# Designing a minibinder for ferredoxin

The target is ferredoxin from Cyanophyceae: MNSSPIRQVFVCQHLTCSKDGAAKVLATLQQQKIVNVSIKACGCLGLCGSGPIVVVFPDNVYYWHVTPKKALAIIETHLLGNVEIPSMMHPRLHPN

The starting binder is: SREIKEEDFEVILISPENNKALAMHEGNLWIFDIKKGRVILGPPELRKQAEKALKKIVKKYLAQ

Folding the sequences together gives this model.
């Protein structure tokens, strides 16, 4: 019984990103039920031009310019495989 | 309009280990840097009010 998810995942929508783009990313992430992972939409994070953004907590990872294809990679590699994807991380929020 | 109050936030996570606190308010996610005491991500128009409220929320949590 999963009453308390291990991971909280947010798909953040931004007005400058196509509403359909963020919605497709959300739908892609939600197509597979992942044990102990909560996936929700949220509003603007104040990062113009960076969306769609996918935030993973407590991992403290911010993916940017996420497409449905990249969302599939997040599912397989990060959420199921427990390996972060540095090449997809927001460069300003993940300096190095 | 009205000031954002502490009780209006749904706290998602307070993680001193990751130096972040997350809270939701009216569908918007706010990400707070604990050491700096500042909101680093969230809607820009209410950021200062949210920052003030989140500082208090986090301070109370850490005092437990």
């Amino acid at each position: 019984m999963n009453s308390s998810p291990i991971r909280q995942v947010f798909v953040c929508q931004h007005l400058t990103c196509s509403k359909d783009g963020a919605a497709k990313v959300l739908a892609t992430l939600q197509q597979q039920k992942i044990v102990n992972v909560s996936i929700k939409a949220c509003g603007c994070l104040g990062l113009c031009g960076s969306g769609p953004i996918v935030v993973v907590f407590p991992d403290n990872v911010y993916y940017w310019h996420v497409t449905p294809k990249k969302a599939l990679a997040i599912i397989e590699t990060h959420l199921l495989g427990n390996v972060e994807i540095p090449s997809m991380m927001h460069p300003r929020l993940h300096p190095n | 309009s009205r000031e954002i109050k502490e009780e209006d936030f749904e706290v998602i996570l307070i993680s001193p280990e990751n130096n972040k606190a997350l809270a939701m308010h009216e569908g918007n996610l706010w990400i707070f840097d604990i050491k700096k005491g500042r909101v680093i991500l969230g809607p820009p128009e209410l950021r200062k009010q949210a920052e003030k409220a989140l500082k208090k929320i986090v301070k109370k949590y850490l005092a437990q």

All structures and binding outcomes here are computed predictions, with no measured affinities behind them.

## The binder's strands

Hypothetically, would phenylalanine in place of the binder's Lys20, with methionine in place of Leu29, make predicted binding worse or better?

Result: Worse. Lys20 in strand 2 rests on target Phe57, and Leu29 in strand 3 on target Phe10, Cys42 and Leu45. Both newcomers are hydrophobic, yet the variant cannot be placed reliably. The starting binder remains the working design.

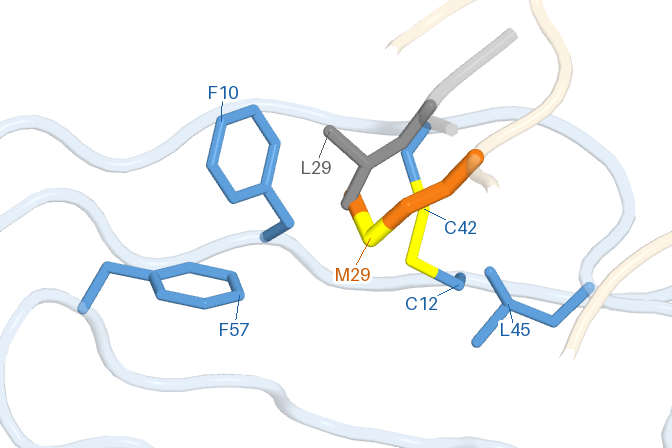
Methionine in place of Leu29 near target Phe10, Cys42 and Leu45, with the old side chain gray, the new orange and target residues blue. Each close-up shows one of several predicted models, with close polar atoms joined by dashes; a bond that most other predictions lack is treated as absent in the text.

I need a binder at least as good as the working design. Is proline in place of Leu13, with glutamate in place of Leu41, predicted to clear that bar?

Result: No, it falls far short, and its position is uncertain. Leu13 in strand 1 meets target Phe57; Leu41 in strand 4 meets target Leu45, Leu47, Tyr62 and Leu93. Proline may disrupt its strand, while glutamate probably suits that oily patch poorly.

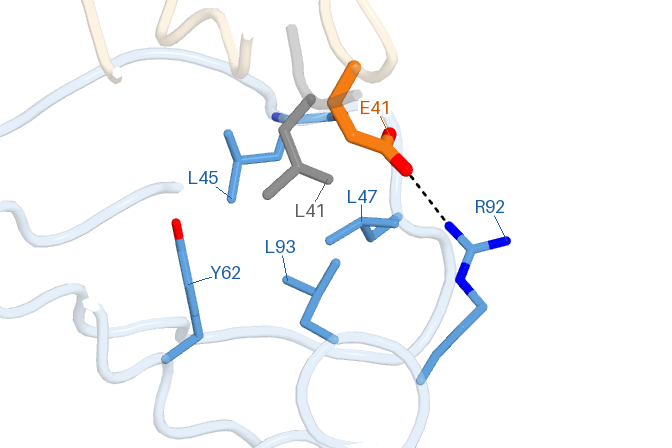
Glutamate in place of Leu41, with target Leu45, Leu47, Tyr62 and Leu93.

Is lysine in place of Leu13, with alanine in place of Leu29, likely to strengthen binding?

Result: No, it probably weakens it. No dependable pose emerges. Alanine may be too short to fill Leu29's space, but lysine could also contribute.

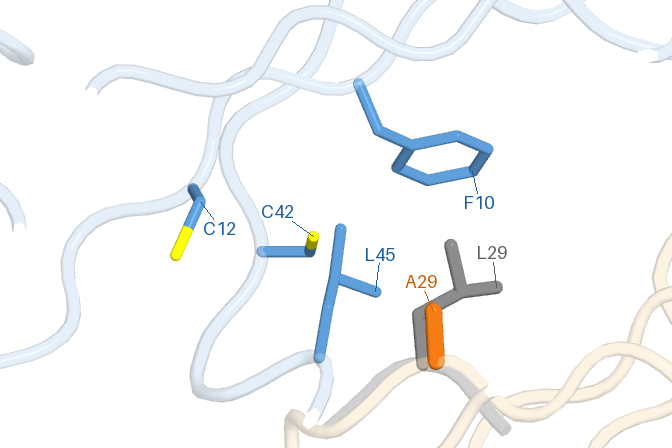
Alanine in place of Leu29, with target Phe10, Cys42 and Leu45.

Would alanine in place of Leu29, with valine in place of Leu41, make modelled binding worse or better?

Result: Worse, again without a clear pose. Both leucines touch target Leu45, and shortening them together plausibly hollows out the interface.

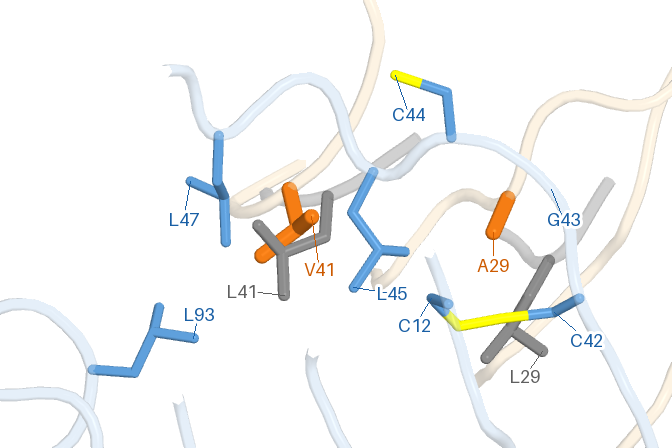
Valine in place of Leu41 and alanine in place of Leu29, with target Cys42, Leu45 and Leu47.

## The loops and neighboring strands

Is arginine in place of Asn18, with serine in place of Pro44, predicted at least to equal the working design?

Result: Yes, it roughly matches it, but is not kept. Asn18 only grazes target Pro58, whereas arginine hydrogen-bonds to that residue's backbone and lies against target Phe57. Serine loses proline's faint touch on target Gly46, which gains a backbone bond from binder Gly42. Extra contacts need not mean improvement.

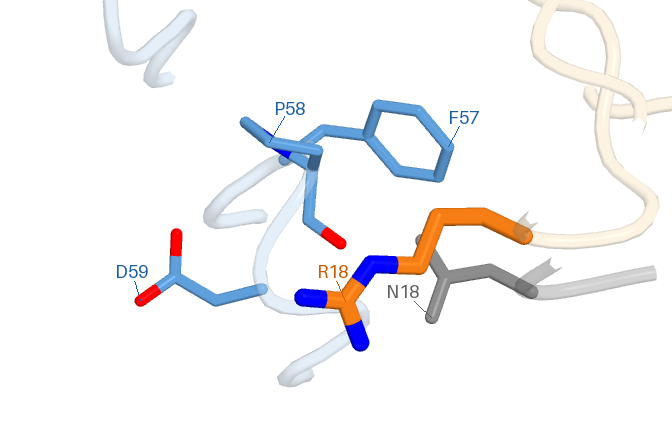
Arginine in place of Asn18, with target Phe57, Pro58 and Asp59.

Is asparagine in place of Leu13, with arginine in place of Leu41, likely to strengthen binding?

Result: No, it is probably neutral, so the working design stands. Binder positions 13 and 20 lose target Phe57, while binder Asn28 gains a hydrogen bond to target Cys44's backbone. Arginine keeps Leu41's partners except target Leu45, perhaps because its long hydrocarbon stem can stand in for leucine.

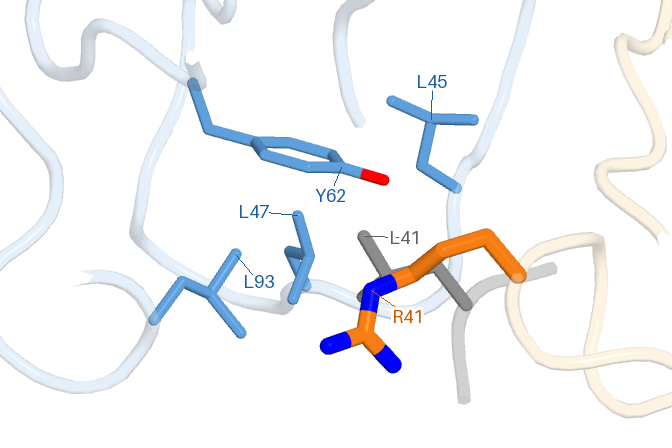
Arginine in place of Leu41, with target Leu45, Leu47, Tyr62 and Leu93.

Would serine in place of Pro44, alone, make predicted binding worse or better?

Result: Neither, and it is not adopted. Both side chains merely brush target Gly46, so little seems at stake. Binder Asn28 again bonds to target Cys44's backbone.

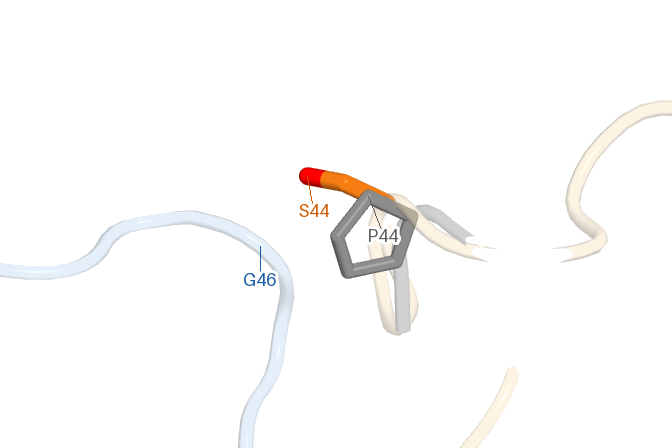
Serine in place of Pro44, with target Gly46.

Is tryptophan in place of Leu22 expected to meet the working design's standard?

Result: No, it falls short. Leu22 in strand 2 sits against target Phe57, and the variant finds no reliable placement. A broad, rigid ring may fit this site poorly.

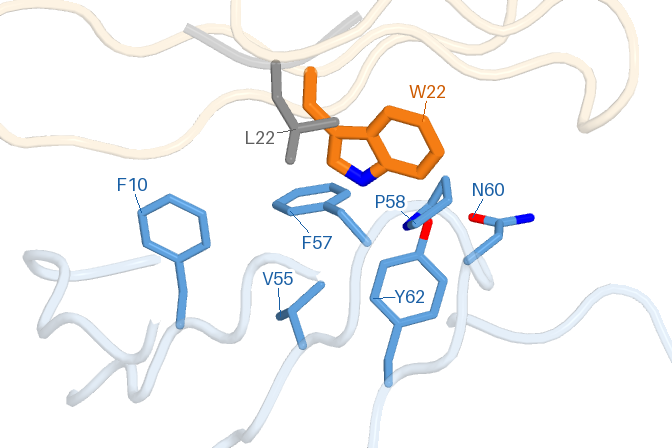
Tryptophan in place of Leu22, with target Phe10, Phe57 and Tyr62.

Is glutamate in place of Leu22, with aspartate in place of Leu29, likely to strengthen binding?

Result: No, it probably weakens it greatly. The pose is uncertain, but the leucines normally cover target Phe57, Phe10, Cys42 and Leu45. Burying two negative charges there would likely be costly.

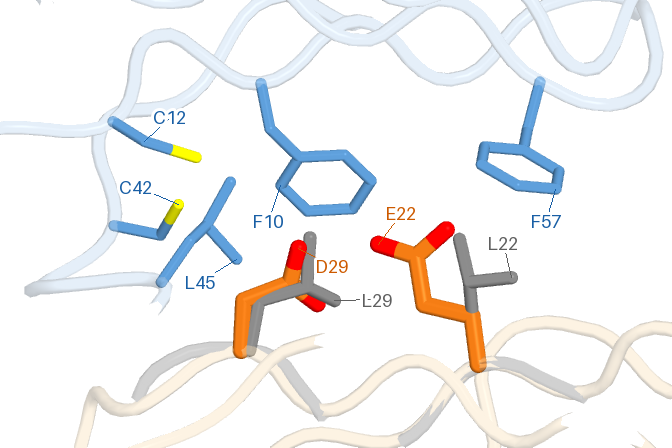
Aspartate in place of Leu29 and glutamate in place of Leu22, overlaid on the earlier design's pose, with target Phe10, Leu45 and Phe57.

Would glutamine in place of Asn18, with lysine in place of Pro43, make computed binding worse or better?

Result: Better, and this becomes the working design. Glutamine lightly touches target Phe57 and Asn60 as well as Pro58. Where proline grazed target Cys44, lysine makes a backbone-to-backbone hydrogen bond, and binder Pro44 settles onto target Gly46. Lysine has the backbone NH that proline lacks, which may help, though neither replacement is tested alone.

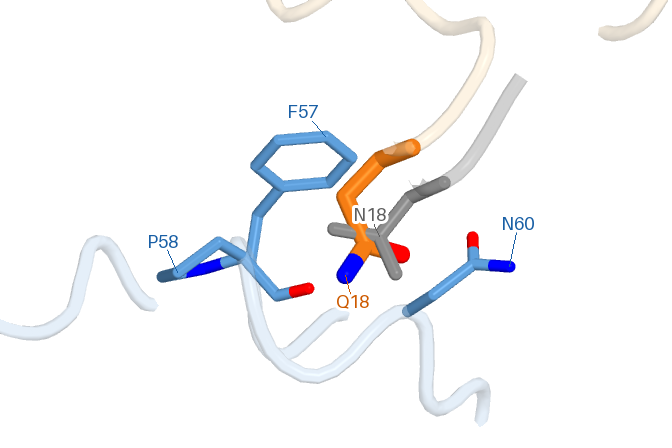
Glutamine in place of Asn18, with target Phe57, Pro58 and Asn60.

## Around target Phe57 and Pro58

I want to lose no ground. Is isoleucine in place of Leu22 predicted to clear that bar?

Result: Yes, and it surpasses it, so it carries forward. Isoleucine keeps the contact with target Phe57, while binder Leu13 shifts from there to target Pro58. The contacts do not clearly explain the gain.

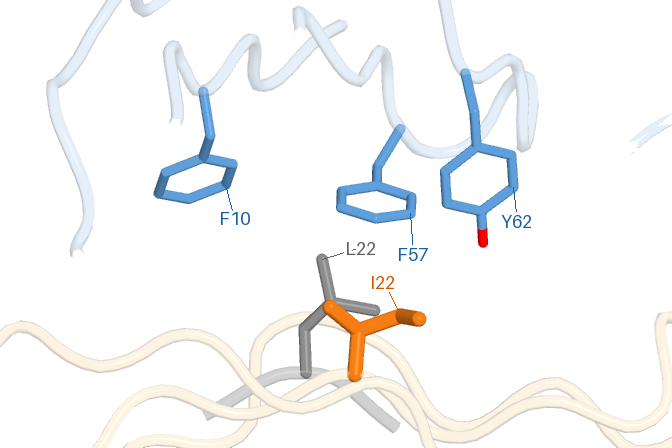
Isoleucine in place of Leu22, with target Phe10, Phe57 and Tyr62.

Is tyrosine in place of Ser15, with serine in place of Pro44, likely to strengthen binding?

Result: No, it probably weakens it. Ser15 in strand 1 has no steady partner, and tyrosine reaches target Asn60. However, position 44 loses target Gly46, and binder Gln18 loses a hydrogen bond to target Pro58's backbone. These losses may outweigh the gain.

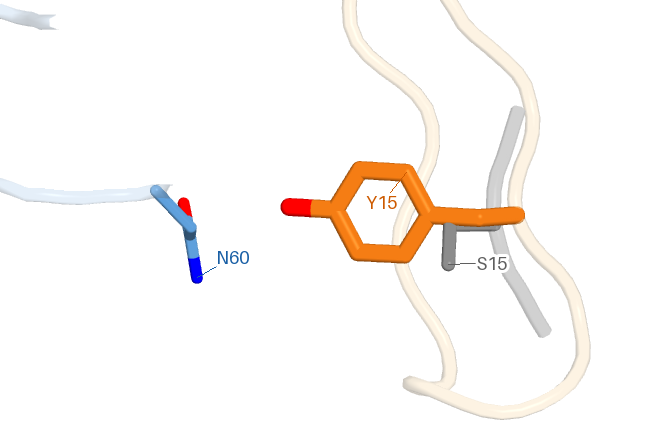
Tyrosine in place of Ser15, with target Asn60.

Would leucine in place of Phe9, with leucine in place of Ile22, make predicted binding worse or better?

Result: Better, and both enter the working design. Loop position 9 has no lasting target contact either way, and position 22 stays on target Phe57. Binder Leu13 and Lys20 now meet that ring too, although Gln18 loses its bond to target Pro58. With two replacements, this does not show that leucine beats isoleucine.

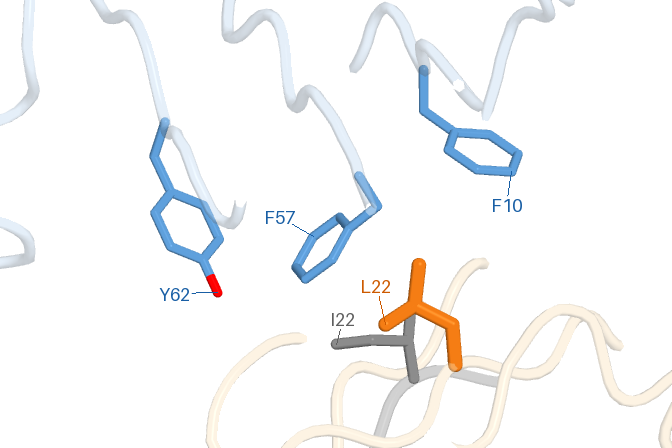
Leucine in place of Ile22, with target Phe10, Phe57 and Tyr62.

Is tyrosine in place of Ser15, with proline in place of Lys43, expected to be at least as good?

Result: No, it falls short. Tyrosine lands on target Phe57 and Pro58, but binder Leu13 loses both, and binder Met24 leaves target Cys42. Proline touches target Cys44 without lysine's backbone bond. Either replacement could be responsible.

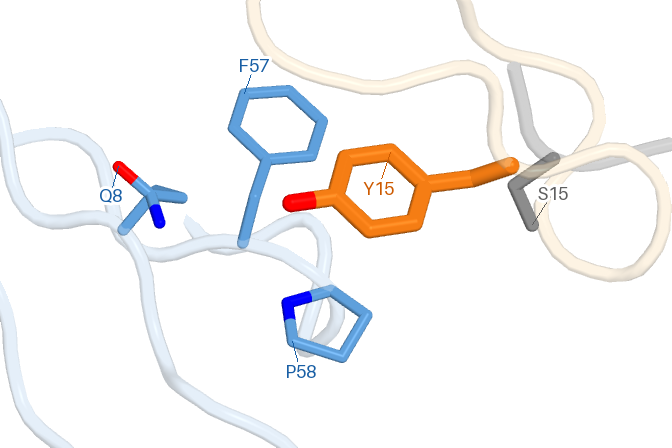
Tyrosine in place of Ser15, with target Gln8, Phe57 and Pro58.

Is tyrosine in place of Ser15, by itself, likely to strengthen binding?

Result: No, it probably weakens it. Tyrosine gains target Pro58, while binder Leu13 again loses target Phe57 and Pro58. Positions 13 and 15 lie on the same face of a strand and may compete for space.

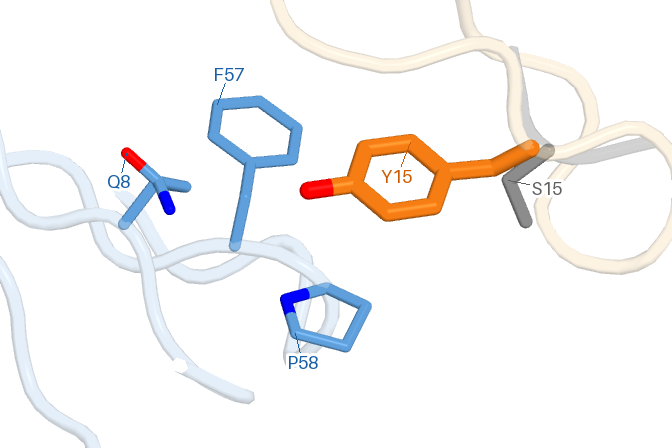
Tyrosine in place of Ser15, beside target Gln8, Phe57 and Pro58.

Would phenylalanine in place of Leu22 make modelled binding worse or better?

Result: Much worse. The ring still meets target Phe57, but binder Leu13 and Lys20 lose it, and binder Ile12 loses target Gln8. New contacts from binder Gln18, Leu29 and Ile31 apparently do not compensate. As with tryptophan, an aromatic shape seems a poor fit.

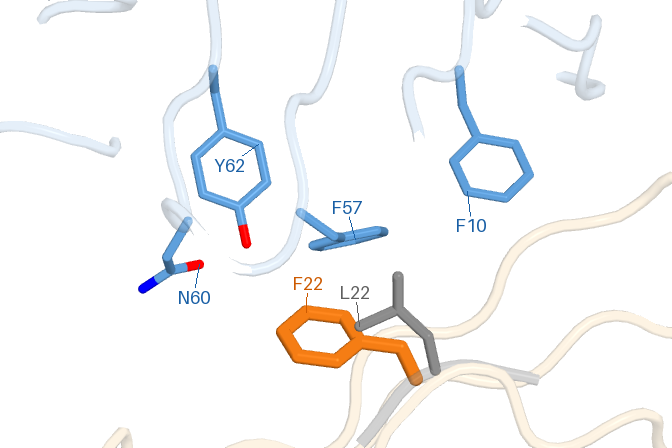
Phenylalanine in place of Leu22, with target Phe10, Phe57 and Tyr62.

Is tryptophan in place of Ile12, with valine in place of Lys20, predicted to hold the working design's level?

Result: No, it falls far short, with no trustworthy pose. Ile12 in strand 1 lies against target Gln8 and Phe10, where tryptophan may be too bulky. Valine may also be too short to reach target Phe57 as lysine does.

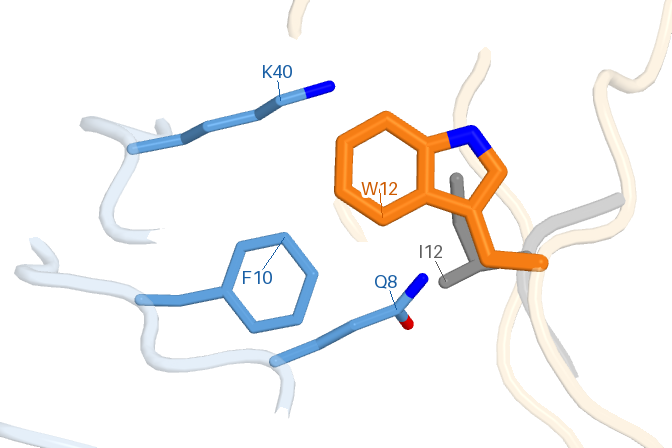
Tryptophan in place of Ile12, with target Gln8, Phe10 and Lys40.

Is methionine in place of Leu13, with tyrosine in place of Ser15, likely to strengthen binding?

Result: Yes, likely, and it becomes the working design. Methionine has no steady target contact, and tyrosine takes over target Phe57 and Pro58. Binder Ile31 shifts from target Phe57 to Tyr62. Since tyrosine alone does worse, flexible methionine may be making room for it.

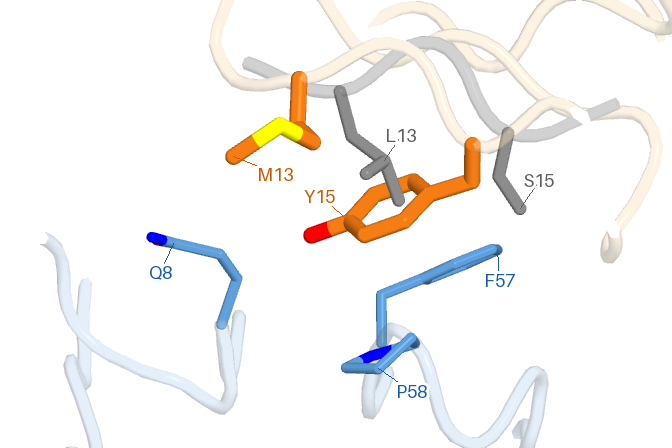
Tyrosine in place of Ser15 and methionine in place of Leu13, with target Gln8, Phe57 and Pro58.

Would tyrosine in place of Gln18 make predicted binding worse or better?

Result: Much worse, so glutamine stays. Glutamine lies against target Pro58 and Asn60; tyrosine keeps only Pro58, while binder Ile31 regains target Phe57. So small a change in contacts hardly explains so large a drop.

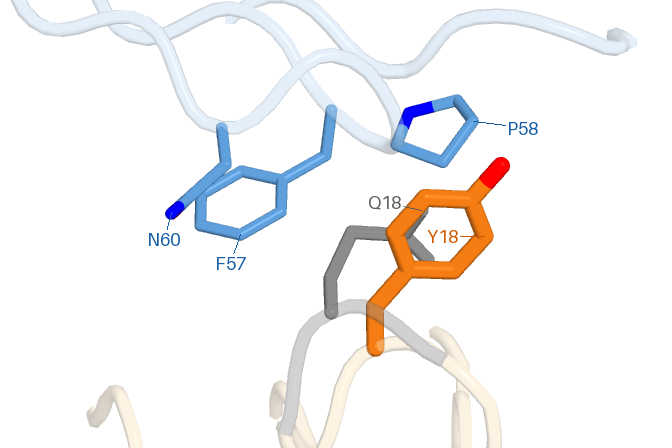
Tyrosine in place of Gln18, with target Phe57, Pro58 and Asn60.

## What this target wants

The best design carries Leu9, Met13, Tyr15, Gln18 and Lys43. It is predicted to bind far better than the starting binder, with a confidently modelled interface.

Its sequence is: SREIKEEDLEVIMIYPEQNKALAMHEGNLWIFDIKKGRVILGKPELRKQAEKALKKIVKKYLAQ

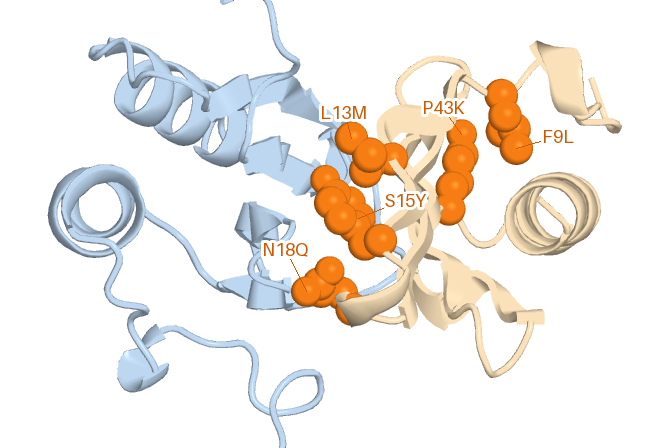
The final complex, with the target pale blue, the binder pale orange and side chains that differ from the start as orange spheres.

The predictions favor medium-sized hydrophobic side chains across the target's sheet and adjoining loop. Binder Ile12, Leu22, Met24 and Leu29 surround target Phe10, with Leu22 also covering target Phe57, and Met24 and Leu29 covering target Cys42. Binder Ile31 and Leu41 meet target Tyr62, and Leu41 extends to target Leu45, Leu47 and Leu93.

They also favor backbone hydrogen bonds from binder Gly27, Gly42 and Lys43 to target Gly43, Leu45 and Cys44, respectively. Around target Phe57 and Pro58, the preferred binder has a long Lys20, a slender polar Gln18, and Tyr15 accompanied by Met13.

The predictions argue against aromatic rings at binder position 22, tyrosine at 18, and tyrosine at 15 beside Leu13. On the weaker evidence of paired replacements, they also discourage acids at 22, 29 and 41, short side chains at 29 and 41, tryptophan at 12, proline at 13 and 43, and replacing Lys20.